The target is an endonuclease from the Terrabacteria group.

Target sequence: MDYTREELAEAKRQIDSTLHKLRQTVKTLEEKENPARYKSQLTLAKRRIEAFTLANELIRRELEALPTE

Starting nanobody, numbered sequentially along the chain: QVQLQESGGGLVQPGGSLRLSCAASGFSLGLAAFSWVRQAPGEGREWVSGIVVRGSDIDYADSVKGRFTIARDNVKNTLYLLMDSLKSDDTAVYYCAKHKSFTYYDVDDEGISWGQGTQVTVSS

Predicted structure:
């Protein structure tokens, strides 16, 4: 099943936006006086950053593999 | 094995500029997270800026935002920190760091690969 350039670009845009929010969450929570209180939230956010960064790289590869016009 | 070598440090006057370089070897640039981290005498490590290579993610510490720019040259396998409007508070040894994960804020992670550092001194 093939995806269009527009579908891939939109998916990447949405993931980029989500990654930005996740990184701001990690930055904010690690600046707290006692970051240990937020260990679960930090762990979840970090796992999602890992997954979405990989997903974005796969999407970038698919965009790069599409024929240029 | 990853090897990182910083260069470009030196003595500058307040308001001056420097460009730091971090040459990476033993590893071709792919999807990876890097940061610049600095340490002043008698102080702990301070995260300065981070980047995911081949991604669009760049971030800065509030203390350097607007003055420092992180950049990369994938052809040369080199990471840069462009430092403008330097202040005496920026005096430190600056390290390039490769992170095991894409969450590049943690300077105490054992998995970080560190360079040897380059000294930046801002003094009149």
């Amino acid at each position: 099943m093939d995806y269009t350039r527009e579908e891939l670009a939109e998916a990447k845009r949405q993931i980029d936006s989500t990654l930005h929010k996740l990184r701001q969450t990690v930055k904010t929570l690690e600046e707290k006086e006692n970051p240990a209180r937020y260990k679960s939230q930090l762990t979840l956010a970090k796992r999602r950053i890992e997954a979405f960064t990989l997903a974005n790289e796969l999407i970038r590869r698919e965009l790069e593999a599409l024929p240029t016009e | 094995q990853v090897q990182l070598q910083e260069s470009g440090g030196g003595l500058v006057q307040p308001g001056g500029s420097l460009r730091l370089s971090c040459a990476a070897s033993g590893f071709s640039l792919g999807l990876a997270a890097f940061s610049w981290v600095r340490q002043a005498p008698g102080e702990g490590r301070e995260w300065v800026s981070g980047i995911v290579v081949r991604g669009s993610d760049i971030d800065y510490a509030d203390s350097v935002k607007g003055r420092f720019t992180i950049a990369r040259d994938n052809v040369k396998n080199t990471l840069y920190l462009l430092m403008d409007s330097l202040k005496s508070d920026d005096t430190a040894v600056y390290y390039c760091a490769k992170h095991k994960s894409f969450t590049y804020y943690d300077v105490d992670d054992e998995g970080i690969s560190w360079g040897q550092g380059t000294q930046v001194t801002v003094s009149s």

All structures are computer models, and the effects on binding are predicted from them rather than measured.

The first mutant gives the nanobody threonine in place of Leu31 in CDR1, proline in place of Asp57 in CDR2 and phenylalanine in place of Tyr105 in CDR3. Predicted binding is reduced. Neither this mutant nor the starting nanobody can be placed reliably on the target, so contacts cannot explain the difference. The starting sequence remains the working design.

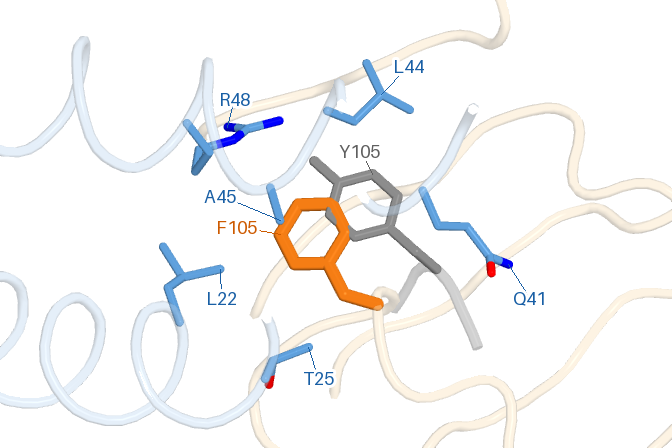
Overlay of phenylalanine (new, orange) in place of Tyr105 (old, gray), with target Leu22, Thr25, Leu44 and Arg48 in blue. Each close-up shows one of several predicted models, with close polar atoms joined by dashes; some don't hold up in repeat predictions, and the text doesn't count them.

With isoleucine in place of Ser56 in CDR2, plus aspartate in place of Tyr104 and phenylalanine in place of Tyr105 in CDR3, the predicted effect is negative. CDR2 becomes more hydrophobic and CDR3 more acidic, but the binding mode stays unresolved.

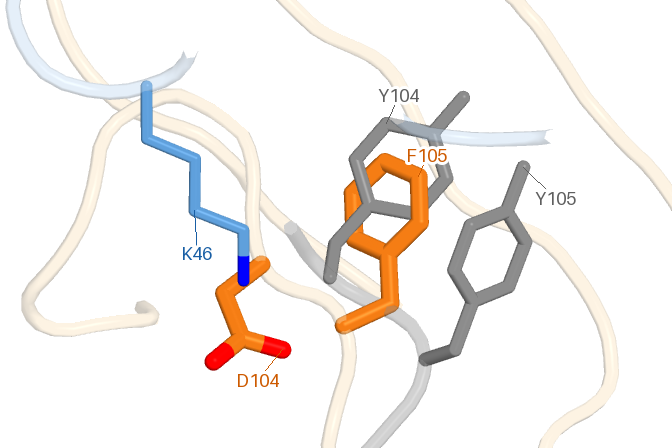
Overlay of aspartate in place of Tyr104 and phenylalanine in place of Tyr105, with target Lys46.

The next mutant has tyrosine in place of Asp57 and leucine in place of Asp59 in CDR2, with valine in place of Phe102 in CDR3. Predicted binding is again reduced. CDR2 loses two negative charges, though no dependable model of the complex shows whether that matters.

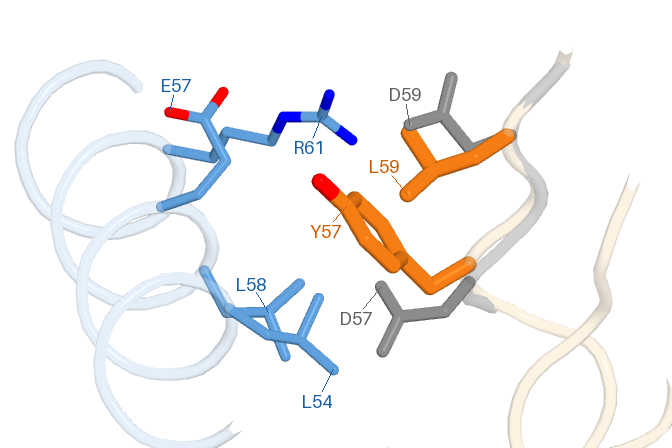
Overlay of tyrosine in place of Asp57 and leucine in place of Asp59, with target Leu54, Glu57, Leu58 and Arg61.

On its own, lysine in place of Phe102 has a negative predicted effect. An aromatic ring gives way to a flexible, charged chain, but neither has identifiable partners to explain the result.

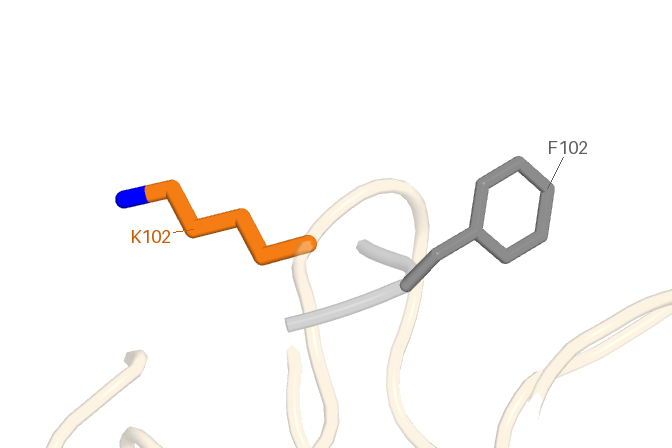
Overlay of lysine in place of Phe102, with no target residue near enough to draw.

Methionine in place of Gly55 in CDR2 is combined with valine in place of Tyr105 and threonine in place of Asp106 in CDR3. Predicted binding is improved, and a defined interface appears on a helical surface of the target. Met55 rests against target Thr53 and Asn56, Val105 lies against target Arg23, Val26 and Lys27, and Thr106 hydrogen-bonds to target Glu30. Valine plausibly suits a patch formed by another valine and the hydrocarbon stems of basic residues, while threonine avoids the repulsion an aspartate would meet beside a glutamate. The individual contributions cannot be separated, and all three changes enter the working design.

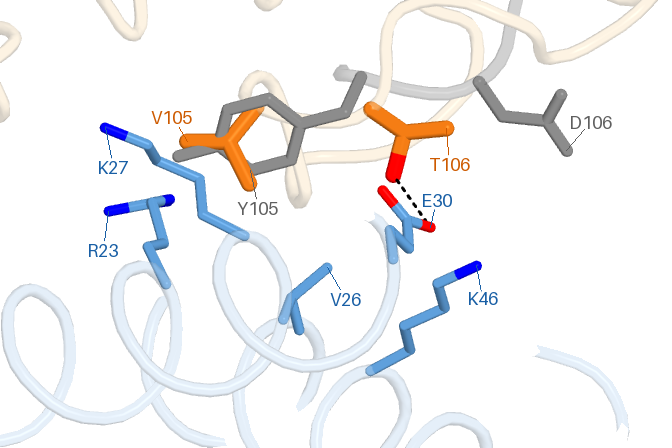
Valine in place of Tyr105 and threonine in place of Asp106, with target Arg23, Val26, Lys27 and Glu30.

Glutamate in place of Arg54 in CDR2, together with histidine in place of Tyr104, has a strongly negative predicted effect. Arg54 sits near the like charge of target Arg60, so reversing it looks reasonable, yet the mutant has no reliable orientation. The cost may lie with losing Tyr104, which both leans on target Arg23 and hydrogen-bonds to it.

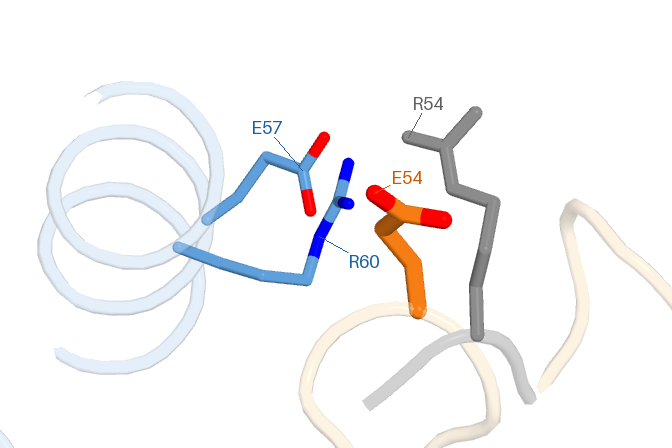
Overlay of glutamate in place of Arg54, with target Glu57 and Arg60.

With valine in place of Leu31 and threonine in place of Tyr104, predicted binding is greatly reduced and the interface becomes uncertain. Leu31 only grazes target Glu57, making position 104 the likelier cause. Threonine keeps a hydroxyl but probably lacks the reach and flat surface that tyrosine offers target Arg23.

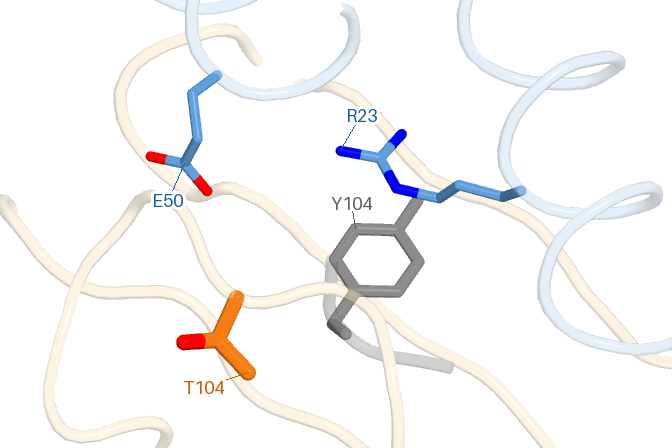
Overlay of threonine in place of Tyr104, with target Arg23 and Glu50.

Another mutant carries tyrosine in place of Leu31, asparagine in place of Arg54 and glutamate in place of Phe102. The predicted effect is large and negative, with no clear binding mode. Phe102 lies against target Glu50 and Thr53 and makes backbone hydrogen bonds with target Arg23 and Glu50. A glutamate here may be repelled by target Glu50, although the other changes could contribute.

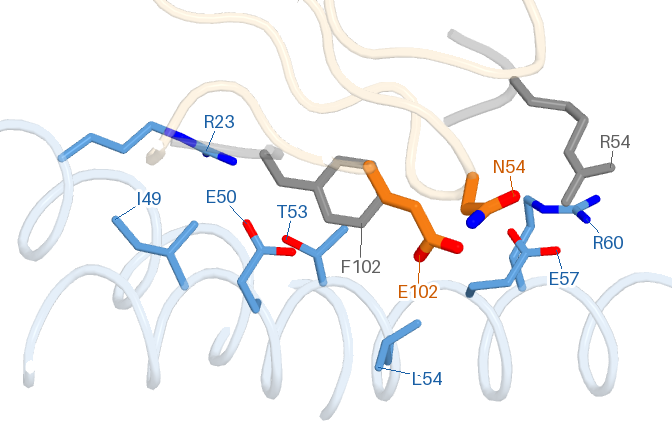
Overlay of glutamate in place of Phe102 and asparagine in place of Arg54, with target Arg23, Glu50, Thr53, Glu57 and Arg60.

Pairing valine in place of Thr103 in CDR3 with tryptophan in place of Tyr104 leaves predicted binding sharply reduced. In the working design, Thr103 sits against target Val26, Lys46 and Ile49, while Tyr104 holds target Arg23. The mutant's contacts are unresolved, but valine is close to threonine in shape, whereas tryptophan adds bulk and removes the tyrosine hydroxyl.

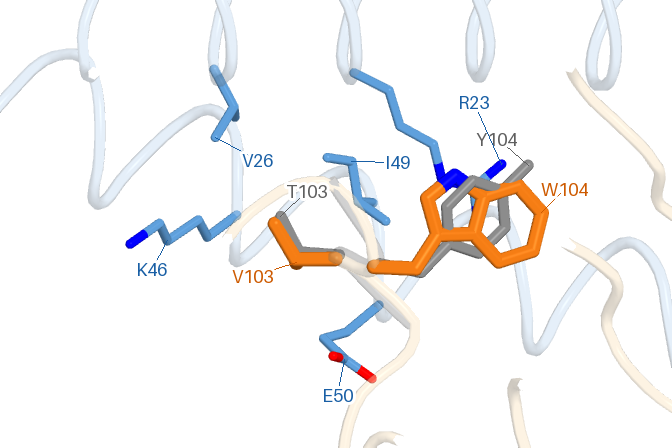
Valine in place of Thr103 and tryptophan in place of Tyr104, with target Arg23, Val26, Lys46 and Ile49.

For tyrosine in place of Asp59, leucine in place of Thr103 and glutamine in place of Val105, the predicted effect is strongly negative. The nanobody no longer settles into a definite position, and each change is a possible cause. Tyrosine removes the carboxylate that hydrogen-bonds to target His20, leucine may crowd target Lys46 and Ile49, and glutamine brings a polar amide toward target Val26.

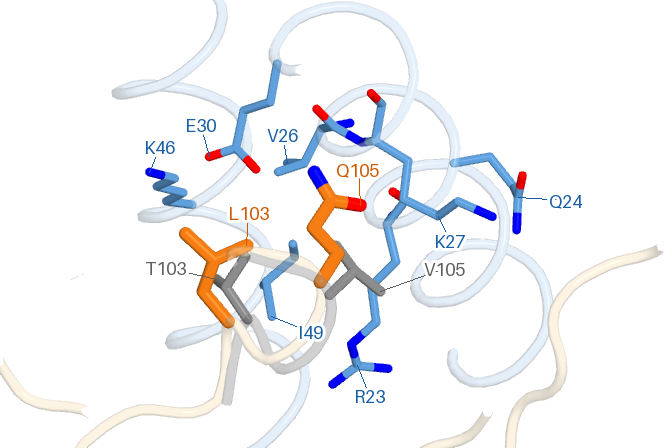
Overlay of leucine in place of Thr103 and glutamine in place of Val105, with target Arg23, Val26, Lys27, Lys46 and Ile49.

Within CDR3, arginine in place of Ser101 accompanies alanine in place of Val105 and isoleucine in place of Thr106. Predicted binding is much reduced, and no trustworthy interface remains. Ser101 only brushes target Glu50, and any attraction that arginine adds appears insufficient. Alanine would cover less of the patch around target Val26, and the isoleucine side chain cannot hydrogen-bond to target Glu30.

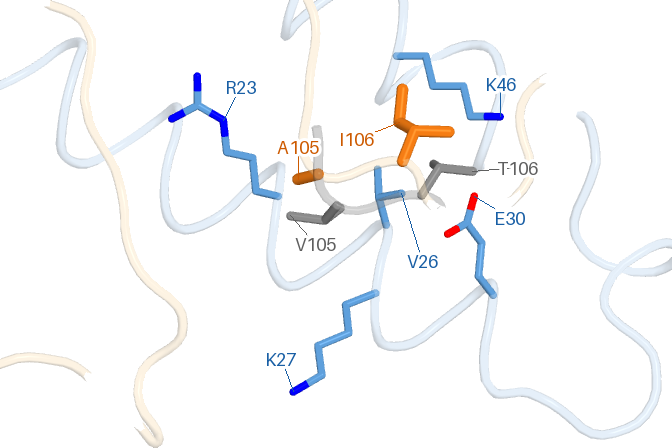
Alanine in place of Val105 and isoleucine in place of Thr106, with target Arg23, Val26, Lys27 and Glu30.

When valine in place of Thr103 is the only change, the predicted effect is positive. The residue keeps contact with target Lys46 and Ile49 and exchanges target Val26 for Glu50. Swapping a hydroxyl for a methyl probably suits the nonpolar surface around target Ile49. Elsewhere, binder Asp59 gains a salt bridge to target Arg23 and framework Asp62 gains a hydrogen bond to target His20, while binder Trp47 leaves target Lys27 and binder Met55 leaves target Thr53 and Asn56. Val103 joins the working design, and its result implicates tryptophan at 104 in the earlier double mutant.

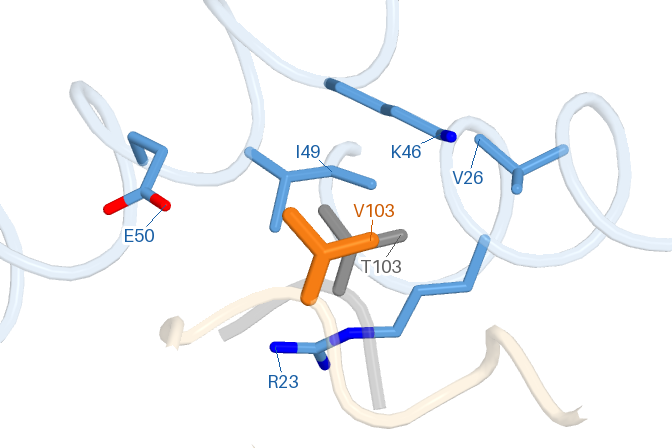
Valine in place of Thr103, with target Val26, Lys46, Ile49 and Glu50.

Valine in place of Ser56, proline in place of Asp57 and arginine in place of Tyr104 together have a large negative predicted effect, leaving the complex ill-defined. Ser56 has only marginal contact with target Arg60, but binder Asp57 forms a salt bridge with target Arg23, despite lying near target Asp16. Proline removes that charge and constrains the loop, while arginine at 104 would confront target Arg23 with a like charge. Either could account for the loss.

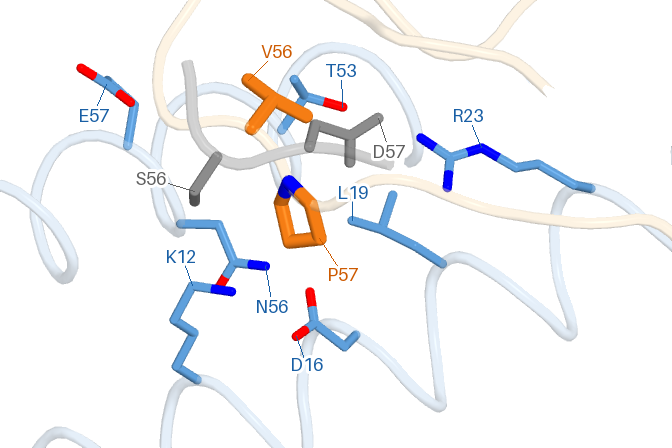
Overlay of valine in place of Ser56 and proline in place of Asp57, with target Lys12, Asp16, Arg23 and Thr53.

A CDR2 mutant has lysine in place of Arg54, alanine in place of Met55 and glutamate in place of Ser56. Predicted binding is improved. Where Arg54 only skims target Glu57 and Arg60, Lys54 forms a salt bridge with the former and a backbone hydrogen bond with the latter. Ala55 retains methionine's contact with target Glu57 and adds target Asn56, and binder Val52 now meets target Thr53. Glu56 makes a backbone hydrogen bond with target Lys12 and rests on target Arg60, though close to the like charge of target Glu64. Smaller residues at 54 and 55 may let the loop sit closer. All three changes are carried forward.

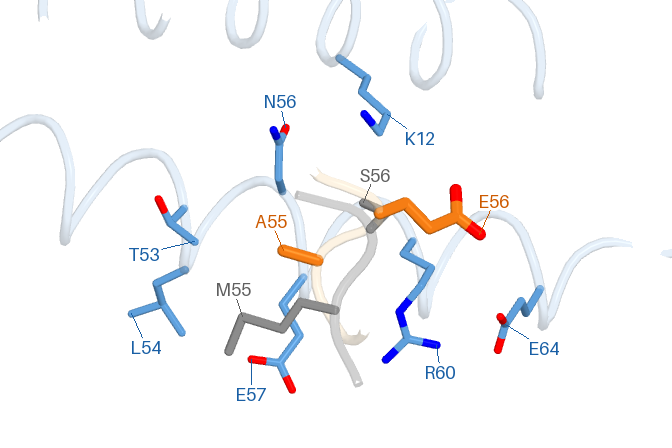
Alanine in place of Met55 and glutamate in place of Ser56, with target Lys12, Asn56, Glu57, Arg60 and Glu64.

With serine in place of Glu56 and lysine in place of Phe102, the predicted effect is positive, and both changes are kept. Ser56 gives up contact with target Arg60 but preserves the backbone bond to target Lys12 and removes the charge near target Glu64. Lys102 lies against target Glu50 and Thr53, as phenylalanine does, and adds a backbone hydrogen bond to that glutamate. The backbone bond to target Arg60 shifts from binder Lys54 to Val53. Better charge matching at either changed position may explain the gain. Lysine at 102 is unfavorable in the starting sequence, so either its effect depends on context or serine supplies the benefit.

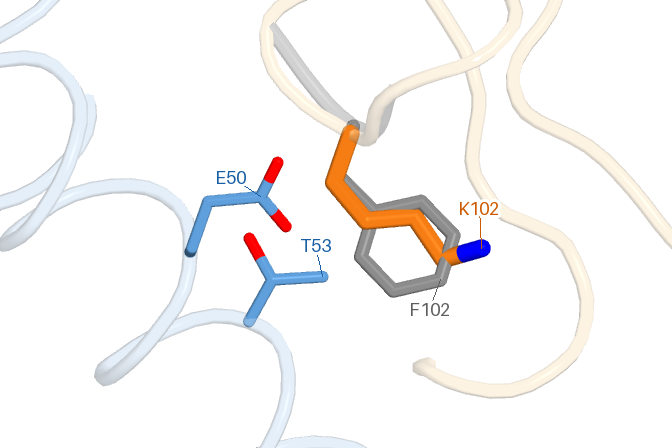
Lysine in place of Phe102, with target Glu50 and Thr53.

Tyrosine in place of Ser101, tryptophan in place of Tyr104 and serine in place of Val105 leave predicted binding greatly reduced, with no convincing placement. Tryptophan may again disturb the contact with target Arg23, and serine offers less nonpolar surface to target Val26 and Lys27. The role of position 101, previously just within reach of target Glu50, is unclear.

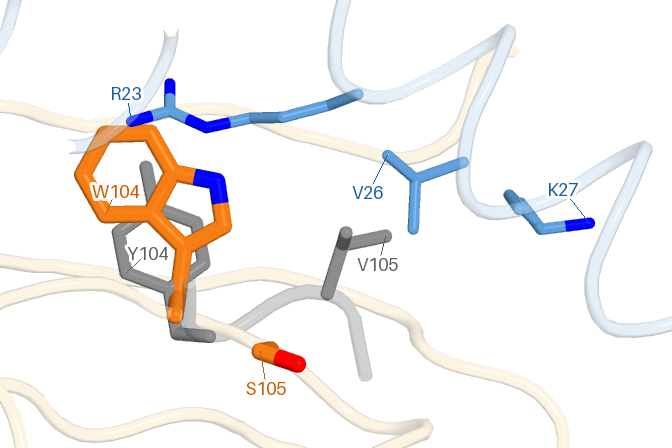
Overlay of tryptophan in place of Tyr104 and serine in place of Val105, with target Arg23, Val26 and Lys27.

A single change, serine in place of Asp59, has a strongly negative predicted effect. Asp59 lies against target His20 and Arg23, hydrogen-bonding to the first and forming a salt bridge with the second. Serine, shorter and uncharged, presumably cannot serve both partners, and the model loses its defined interface.

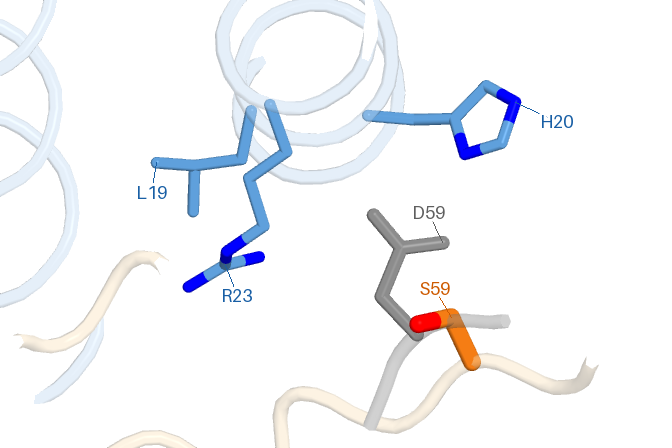
Serine in place of Asp59, with target Leu19, His20 and Arg23.

With isoleucine in place of Val52 in CDR2, predicted binding is essentially unchanged. Although larger, isoleucine makes only glancing contact with target Thr53, where valine sits more closely. Binder Asp62 gains contact with target Gln24, and binder Lys102 loses its backbone bond to target Glu50. These shifts may roughly cancel, and the working design keeps valine.

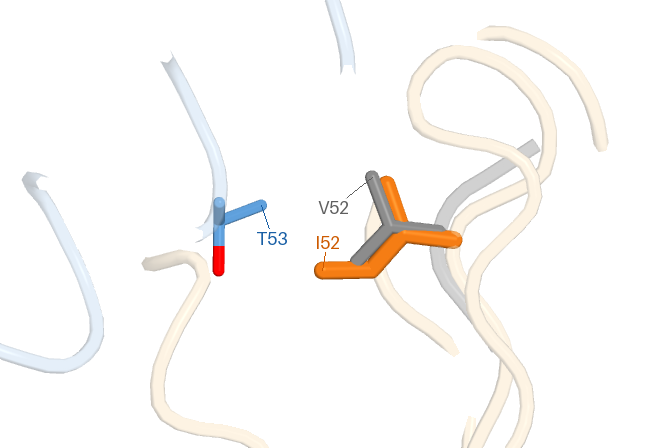
Isoleucine in place of Val52, with target Thr53.

The combination of tyrosine in place of Asp59, tryptophan in place of Val105 and histidine in place of Thr106 has a large negative predicted effect, and its contacts cannot be assigned. Losing the aspartate's bonds to target His20 and Arg23 may be enough, as the serine mutant suggests. The rings at 105 and 106 may also fit poorly against target Val26, Lys27 and Glu30.

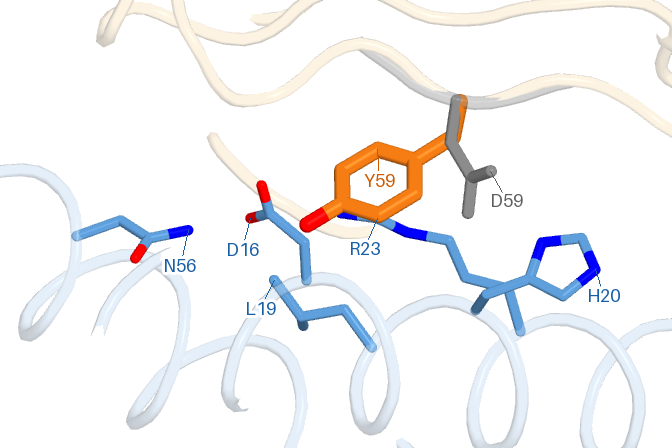
Overlay of tyrosine in place of Asp59, with target Asp16, Leu19, His20 and Arg23.

The best design overall differs from the start by Lys54, Ala55, Lys102, Val103, Val105 and Thr106. Its predicted binding is greatly improved, and its interface is modelled with confidence.

Final sequence: QVQLQESGGGLVQPGGSLRLSCAASGFSLGLAAFSWVRQAPGEGREWVSGIVVKASDIDYADSVKGRFTIARDNVKNTLYLLMDSLKSDDTAVYYCAKHKSKVYVTVDDEGISWGQGTQVTVSS

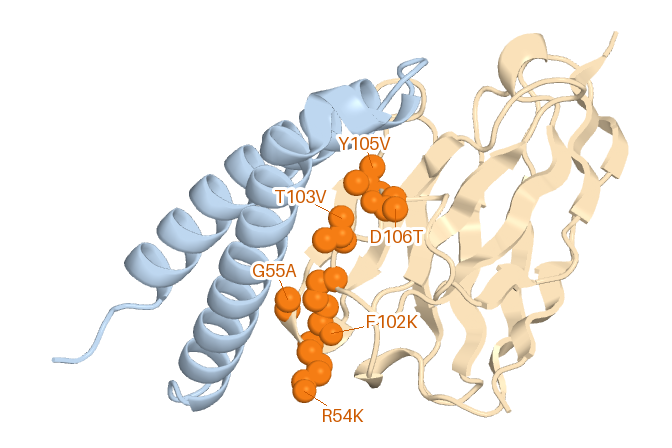
The final complex, with the target pale blue, the nanobody pale orange and side chains that differ from the start as orange spheres.

The predictions favor a binder that surrounds target Arg23, with salt bridges from Asp57 and Asp59, a hydrogen bond from Tyr104 and packing from Val105. The evidence is clearest for Asp59, which also joins framework Asp62 in engaging target His20. Every mutant that replaces Tyr104 has reduced predicted binding, though each carries other changes.

In CDR3, the models favor compact, branched side chains: valine at 103 against target Lys46 and Ile49, valine at 105 against target Val26 and Lys27, and threonine at 106 to hydrogen-bond with target Glu30. Along the stretch from target Glu50 to Glu57, they favor a combination of lysines at binder positions 102 and 54, facing those two acids, with small, neutral residues at 55 and 56. Position 52 accepts valine or isoleucine.

The predictions argue most directly against removing the carboxylate at 59 or putting tryptophan at 104. More tentatively, because these changes occur only in combinations, they disfavor proline at 57, large residues at 101, an acid at 102, an aromatic, polar or smaller residue at 105, and loss of the hydroxyl at 106.